# Editing a nanobody against a Bacteroidota response regulatory domain

The target was a response regulatory domain-containing protein from Bacteroidota.

Target sequence: MSIVQIIRVALIDDHDLLRGELCKCLESFGFQTIFEAENGKVALAKMEKCDTMPDVCILDVNMPVMNGIETAKFIKEKYPMIKILGFSINDDESDVLRMLQSGIDGYILKGADPDELKAALHVLYNGGRYFSPGVKEMAEQYFRDVH

Starting nanobody binder, numbered sequentially along the chain rather than by an antibody scheme: DVQLVESGGGLVQAGGSLRLSCAASGFTVSSSNLYWGRQAPGKGREWVSGIYAQIGKTAYASSVKGRFTISRDNAKNTLYLQMNNLKPEDTALYYCVKAKGFLPPENFDNEEYAYWGQGTQVTVSS

Predicted structure:
């Protein structure tokens, strides 16, 4: 019998109402939200208590207490199997480069169409990388230069 | 094409009321995150209120909470701002704003974040 594959996500973003909007949108696409967190410190605390780990973390770059760059680095060190999708207002080169150096698997703009986000999550789940068009050239250059 | 057309502004005495309207076209009001912003003379743009379609919630800046009410009429594809107990400091050009994706409304100073109407002037005399 066919079994629908459910991609599990975590939402790490400091904007409570928009994070709620995102959660509802992702559930309508068939994703399962394992947890939500308002910053990296809360996210890491919840990951220590999880029975079921997320497949992909959707991670805001700029957050109080513990930002997305610090959070991505910590997640990749402790939970290297978890994919990280950066989720940011803009494609500022400094933020993009620092997130890439932290080991993220993708970077998407918050202004993107929700269907782009859906596609990105599927790509990351399947072991690929995804970058919004405004980020893609920087990311491709980064991966060429580093290795 | 997304269009937002504000109306209902005017001159009103302190303590008075106005209702602003924002007629929308090119998208469906009921499924969109929508906001009212304002710009007082010589000041930057300020978020006033928002309506969040998926979670069904409204939010207000502390300066207007309890006095202003955001609402929508889905059949008319129109957003409203009911403004009660108006104060001179509410004097501003008021904008209807449609967010792109999941961009936060607090960064209204950049047109990359949202679609904007031309605005409607509200002037509150003391």
């Amino acid at each position: 019998m066919s079994i629908v594959q459910i991609i599990r996500v975590a939402l790490i973003d400091d904007h409570d109402l928009l994070r709620g909007e995102l959660c509802k949108c992702l559930e309508s696409f068939g994703f399962q939200t394992i947890f939500e967190a308002e910053n990296g410190k809360v996210a890491l605390a919840k990951m220590e208590k999880c029975d079921t780990m997320p497949d992909v973390c959707i991670l805001d770059v700029n957050m109080p207490v513990m930002n997305g760059i610090e959070t991505a680095k910590f997640i990749k060190e402790k939970y290297p199997m978890i994919k990280i999708l950066g989720f940011s207002i803009n494609d500022d080169e400094s933020d993009v480069l620092r997130m890439l150096q932290s080991g993220i698997d993708g970077y998407i703009l918050k202004g993107a169409d929700p269907d782009e986000l859906k596609a990105a999550l599927h790509v990351l789940y399947n072991g690929g990388r995804y970058f919004s068009p405004g980020v893609k050239e920087m990311a491709e250059q980064y991966f060429r230069d580093v290795h | 094409d997304v269009q937002l057309v504000e109306s209902g502004g005017g001159l009103v005495q302190a303590g008075g009321s106005l209702r602003l309207s924002c007629a929308a076209s090119g998208f469906t009001v009921s499924s969109s995150n929508l906001y009212w912003g304002r710009q007082a003379p010589g000041k930057g743009r300020e978020w006033v209120s928002g309506i969040y379609a998926q979670i069904g919630k409204t939010a207000y800046a502390s300066s207007v909470k309890g006095r202003f009410t955001i609402s929508r009429d889905n059949a008319k594809n129109t957003l409203y701002l009911q403004m009660n107990n108006l104060k001179p400091e509410d004097t501003a050009l008021y904008y209807c704003v449609k967010a792109k994706g999941f961009l936060p409304p607090e960064n209204f100073d950049n047109e990359e974040y949202a679609y904007w109407g031309q605005g409607t002037q509200v002037t509150v005399s003391s």

Every structure and outcome described here was computed, and none was measured.

## The CDR3 and CDR2 loops

The first candidate carried L103T in the binder's CDR3, where the leucine had packed against I89 in a target loop. The predicted change in binding was a large decrease. The complex could not be modelled with confidence, so no new contacts could be assigned. Threonine is shorter and more polar than leucine and probably covered the nonpolar isoleucine poorly. The starting design remained the running best.

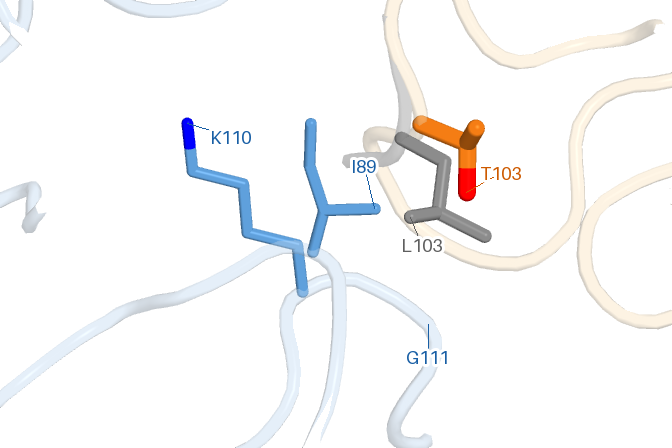
L103T laid onto the earlier pose beside target I89, K110 and G111, with the old side chain gray, the new one orange and target residues blue. Here and below, any dashes link polar atoms that lie close in one sampled model; the text follows the consensus of the predictions, so the two can differ.

The next edit, A53H, fell in CDR2, at an alanine that only grazed E21 on a target helix. The A53H form was predicted to grip the target more tightly. The histidine made no more contact than the alanine had, but N33 in the binder's CDR1 gained a hydrogen bond to target E21. The benefit may therefore have been indirect, arising from a small adjustment of the neighboring loops. This candidate became the running best.

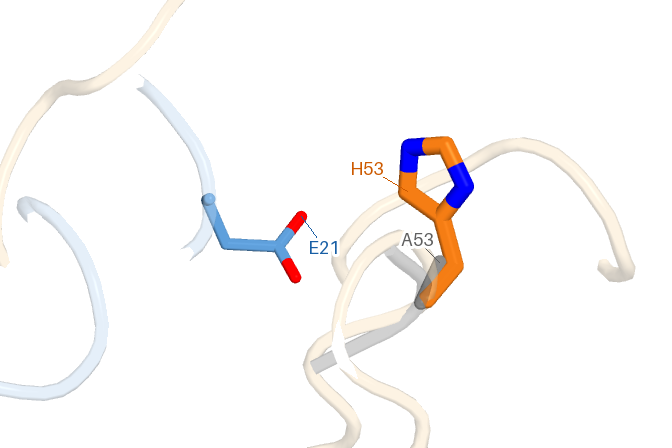
A53H beside target E21.

Y52N replaced the adjacent CDR2 tyrosine, which had rested on target L17, L18 and E21. The edit greatly weakened predicted affinity and left no reliable model of the complex. An aromatic ring offers a broad surface to a pair of leucines, and a small polar amide was probably a poor substitute. The tyrosine stayed.

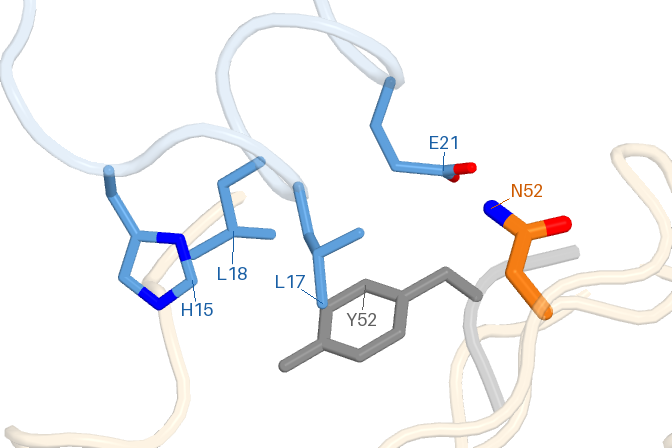
Y52N laid onto the earlier pose, with target H15, L17, L18 and E21.

K100P altered a CDR3 lysine that had lain against G111 in a target loop. Computed binding of this mutant was sharply diminished, and its position on the target was uncertain. Proline restricts the backbone and has no amide hydrogen, so it may have distorted CDR3 as well as removing the lysine's contact. The edit was discarded.

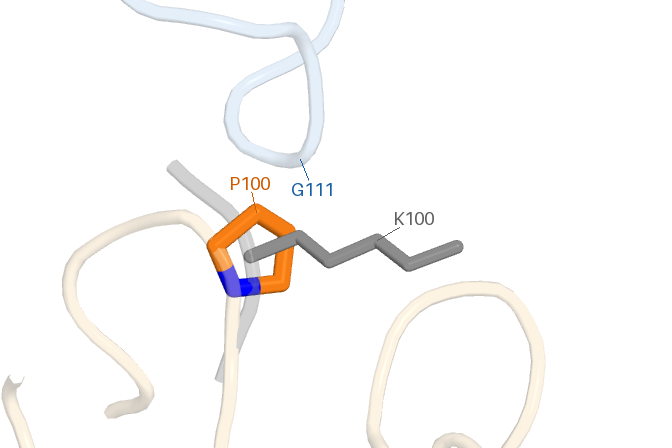
K100P laid onto the earlier pose near target G111.

Y35W and G101R were tried together. Binder Y35, in CDR1, had only brushed target L18, while G101, in CDR3, had made slight contact with target K110, G111 and A112. With both introduced, predicted affinity fell steeply, and no dependable binding arrangement emerged. Each edit added bulk close to the target, and arginine would also bring a positive charge near target K110. Either could have been responsible, and neither was kept.

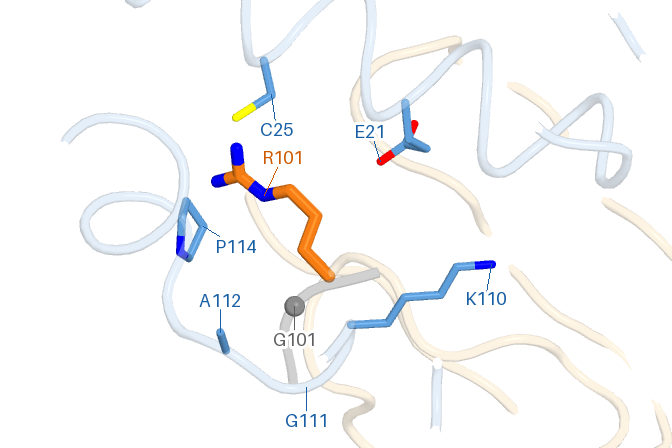
G101R with target E21, C25, K110, G111, A112 and P114.

Q54R changed a CDR2 glutamine that had packed on target E21 and K24 and shared a backbone hydrogen bond with E21. The result was a better binder in the prediction. Arginine preserved those contacts, extended to target C25 and formed a salt bridge with E21. Its long side chain and broad, positively charged tip appeared well suited to lying along the helix and pairing with the glutamate. The running best now held A53H and Q54R.

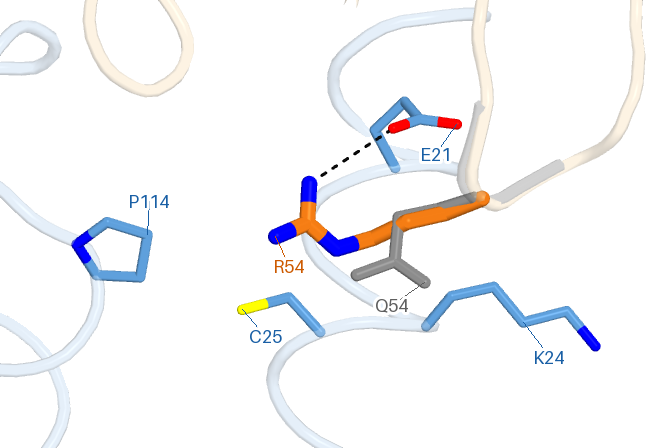
Q54R with target E21, K24, C25 and P114.

Another candidate combined Y52G with Y113M. Binder Y52 had covered target L17, L18 and E21, whereas Y113, in CDR3, had only skimmed target I89 and N90. The computed change in binding was a large decrease. Glycine scarcely met L17 and E21, and methionine scarcely met I89. Binder N33 also lost its hold on target E21, and binder I55 came away from target L17. Together with Y52N, this suggested that the ring at position 52 supported the surrounding contacts, although the methionine may have contributed to the loss. Both edits were dropped.

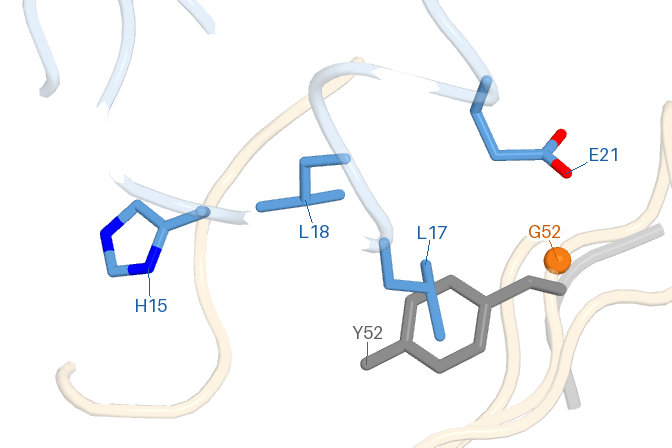
Y52G with target H15, L17, L18 and E21.

## CDR3 between the target's helices and loops

F102Y added a hydroxyl group to a CDR3 phenylalanine. The original ring had nestled among target E21, L22, C25, F87 and P114, and its backbone had formed a hydrogen bond with that of target K110. The F102Y form was predicted to hold the target far less tightly. Tyrosine kept the backbone bond but left C25 and P114 and met target L18. Binder R54 lost its salt bridge, and binder E106 came close to the like-charged target D14. Some new contacts elsewhere did not compensate. The largely nonpolar pocket seemed unable to take the hydroxyl without rearrangement, and phenylalanine was retained.

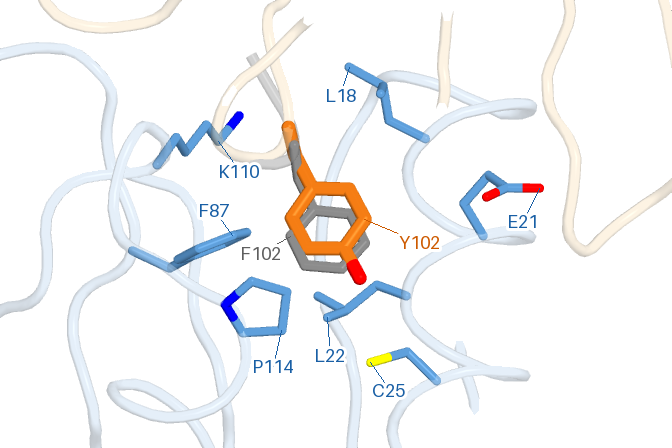
F102Y with target L18, E21, L22, C25, F87, K110 and P114.

G101S and Y113E changed CDR3 residues that had both made only light contact, the glycine with target K110, G111 and A112, and the tyrosine with target I89 and N90. The pair severely weakened predicted affinity, and the binder could not be placed reliably. Glycine permits backbone conformations that other residues disfavor, and the tyrosine may have supported the loop. Since neither position was ever edited alone, their roles stayed unresolved. The running best was unchanged.

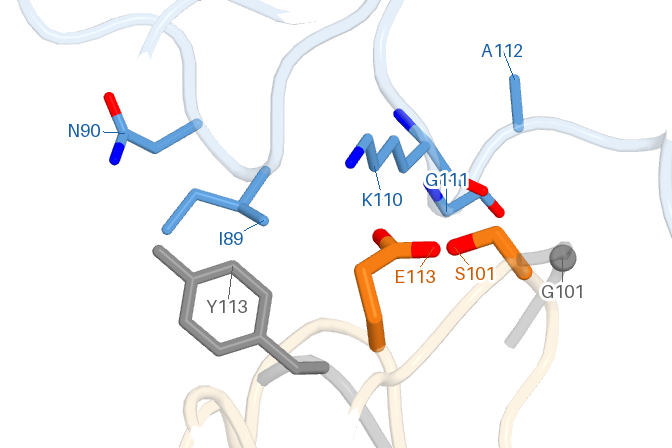
G101S and Y113E laid onto the earlier pose, with target I89, N90, K110, G111 and A112.

L103Y and N107L replaced CDR3 residues that had both packed against target I89. Predicted binding of the double mutant was enhanced. Y103 still rested on I89, L107 made no lasting contact with the target, and binder E106 gained a hydrogen bond to target H15. A large side chain at 103 may cover the isoleucine well, which would also fit the result with threonine, but the gain could not be assigned to either edit. Both joined A53H and Q54R in the running best.

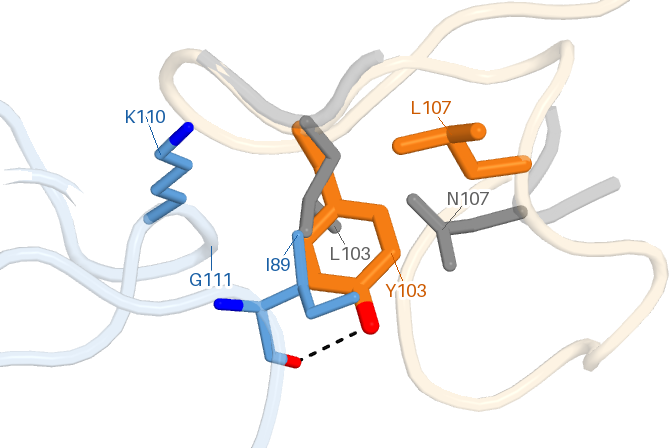
L103Y and N107L with target I89, K110 and G111.

F102Y was then tried in this new setting, where the phenylalanine still contacted target E21, L22, C25, F87 and P114. With it introduced, computed affinity fell sharply. The tyrosine formed a hydrogen bond to target D13 and lay against L18, L22, F87 and K110, while its backbone bond moved from target K110 to G111. The binder lost the R54 salt bridge and the packing of Y103 on target I89, though it made new contacts with the target's loops. The hydroxyl had found a partner, apparently at the cost of shifting the interface. The edit was not kept.

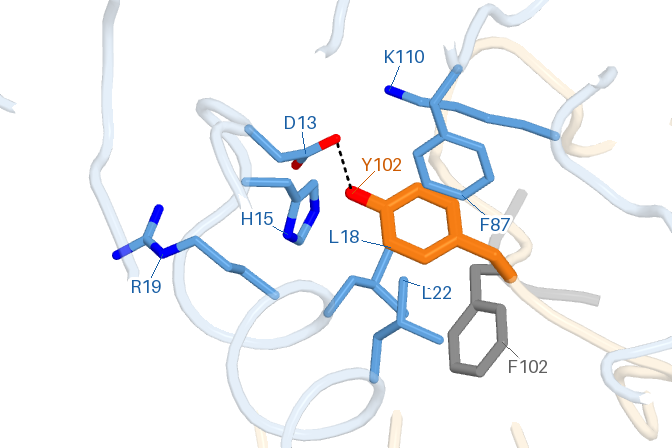
F102Y with target D13, H15, L18, R19, L22, F87 and K110.

F102W put a larger ring system in place of the same pocket-filling phenylalanine. The prediction was a worse binder, though the loss was smaller than with tyrosine. Tryptophan kept the backbone bond and most of the packing, exchanging target P114 for K110. However, binder P104 lifted off target L18 and I89, and binder K100 left target G111. The pocket seemed to admit the extra bulk only by displacing the neighboring parts of CDR3, so F102 stayed.

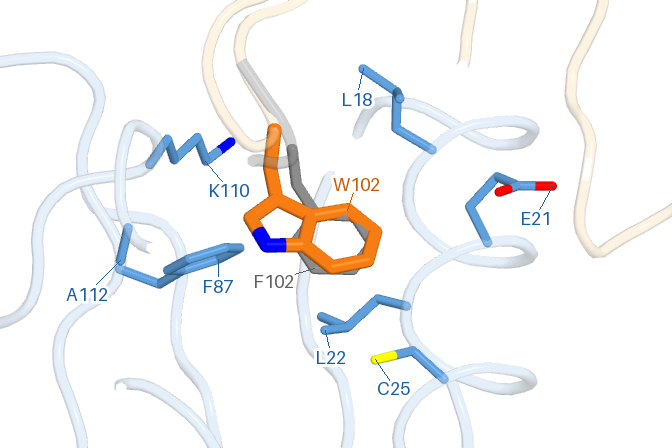
F102W with target L18, E21, L22, C25, F87, K110 and A112.

## Around target E21 and the adjoining pocket

R54K exchanged one positive side chain for another in CDR2, where arginine had packed on target E21, K24 and C25 and formed the salt bridge to E21. The predicted change in binding was a large decrease. Lysine kept the packing and the backbone hydrogen bond but made no salt bridge. Binder K100, F102 and P104 also lost contact with target G111, P114 and L18, respectively. Positive charge alone was apparently insufficient, and the shape of arginine's guanidinium group may have mattered. Arginine remained in place.

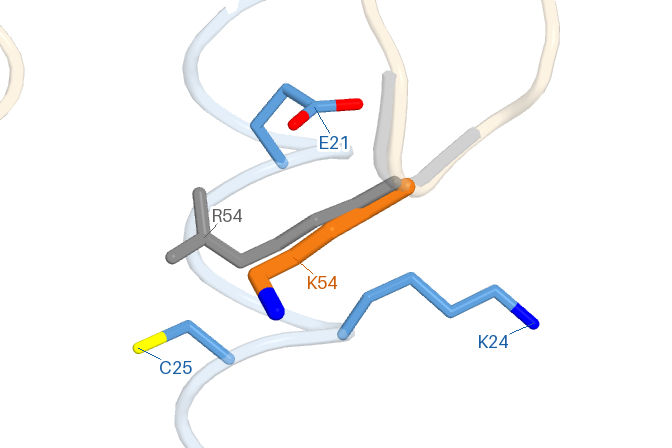
R54K with target E21, K24 and C25.

N33D was paired with F102Y. Binder N33 had packed on and hydrogen-bonded to target E21, while F102 had occupied its pocket by target L22, C25 and F87. This form was expected to grip the target much less tightly. Aspartate placed a negative charge beside E21, the tyrosine again turned toward target D13, and the R54 salt bridge disappeared. Charge repulsion was a plausible burden, but F102Y alone had already caused a large predicted loss, so the aspartate's share was unclear. Neither edit was carried forward.

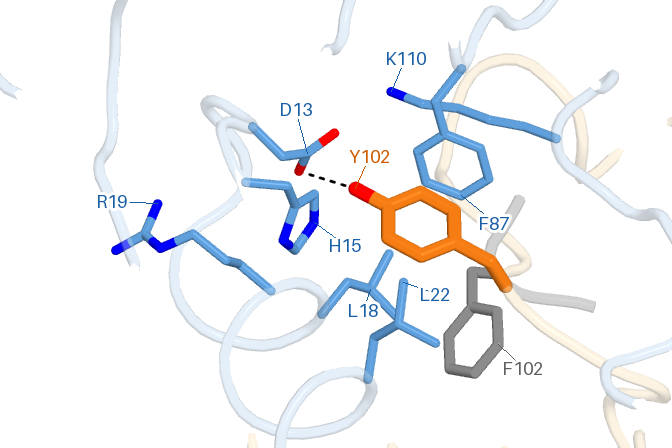
F102Y, from the candidate with N33D, with target D13, H15, L18, R19, L22, F87 and K110.

R54F with F102Y replaced both the arginine paired with target E21 and the phenylalanine in the pocket. The combination greatly weakened computed affinity. F54 lay along the helix as far as target S28 but could form no salt bridge. Y102 stayed near its predecessor's position yet lost target F87, and binder E106 lost its bond to target H15. The wider contact at position 54 did not offset these changes, although its own effect was not isolated. The running best stood.

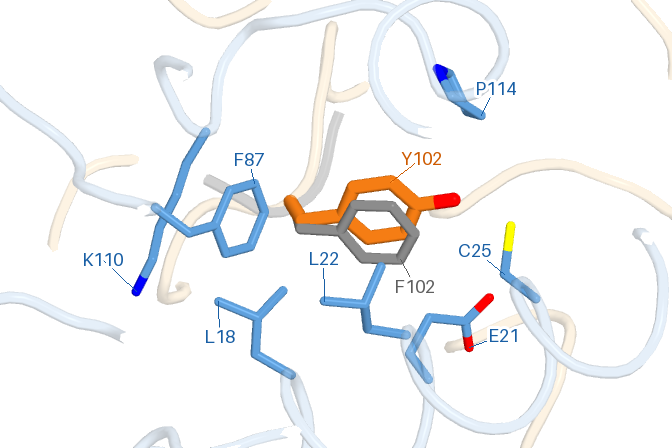
F102Y, from the candidate with R54F, with target L18, E21, L22, C25, F87, K110 and P114.

N33L put a nonpolar side chain of similar size in place of the CDR1 asparagine that hydrogen-bonded to target E21. Predicted binding of this mutant was diminished. Leucine packed on target L18 and E21 but could not make the hydrogen bond, and binder K100, F102 and E106 lost contact with target G111, P114 and H15, respectively. A neutral hydrogen-bond donor seemed to suit the glutamate better than either leucine or aspartate. N33 was retained.

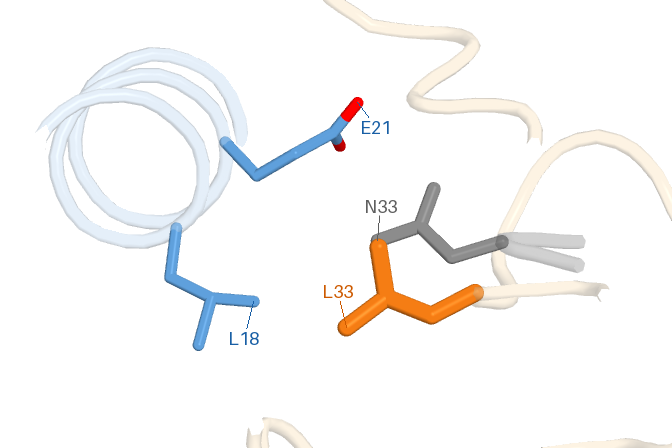
N33L with target L18 and E21.

F102E substituted an acid for the ring enclosed by target E21, L22, C25, F87 and P114. With this edit introduced, predicted affinity fell steeply, and no credible model of the complex resulted. Glutamate would give up the aromatic packing and bring a negative charge into nonpolar surroundings near target E21, which probably explained the loss. The edit was discarded.

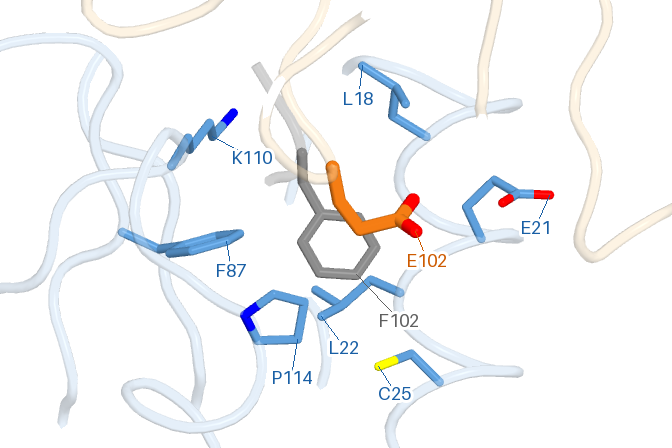
F102E laid onto the earlier pose, with target L18, E21, L22, C25, F87, K110 and P114.

## The interface as a whole

The best design overall carried A53H, Q54R, L103Y and N107L. It was predicted to bind far better than the starting nanobody, and its interface was modelled with confidence.

Final sequence: DVQLVESGGGLVQAGGSLRLSCAASGFTVSSSNLYWGRQAPGKGREWVSGIYHRIGKTAYASSVKGRFTISRDNAKNTLYLQMNNLKPEDTALYYCVKAKGFYPPELFDNEEYAYWGQGTQVTVSS

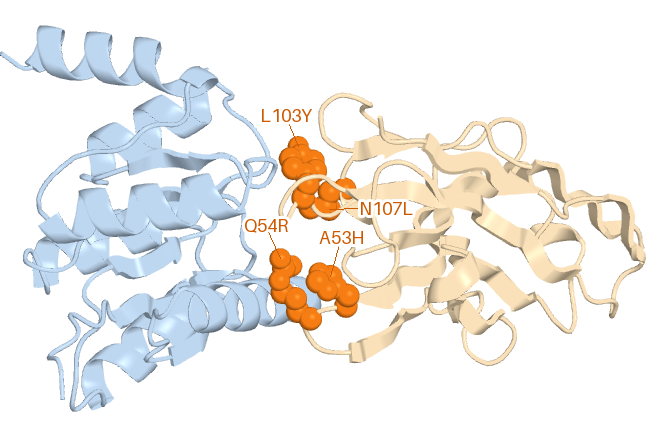
The final complex, with the target pale blue, the binder pale orange and the side chains that differ from the start shown as orange spheres.

The predictions favored a binder that surrounded target E21 with polar partners: a neutral amide at binder position 33, arginine at 54 and backbone hydrogen bonds at 54 and 55. Histidine at 53 helped, probably indirectly. The neighboring target leucines, L17 and L18, favored broad packing from binder Y52, joined by I55, K57 and P104.

In the pocket formed by target L22, C25, F87 and P114, the predictions preferred phenylalanine at binder position 102 to every alternative tried. Target I89 appeared to suit a large side chain at 103, with tyrosine favored in combination with L107, while binder E106 supplied a hydrogen bond to target H15.

The predictions argued against adding a hydroxyl, extra bulk or a negative charge at 102, shrinking 52, placing threonine at 103 or proline at 100, and substituting lysine at 54 or leucine at 33. Replacing binder Y35, G101 or Y113, or putting an acid at 33, also called for caution, although that evidence came only from paired edits.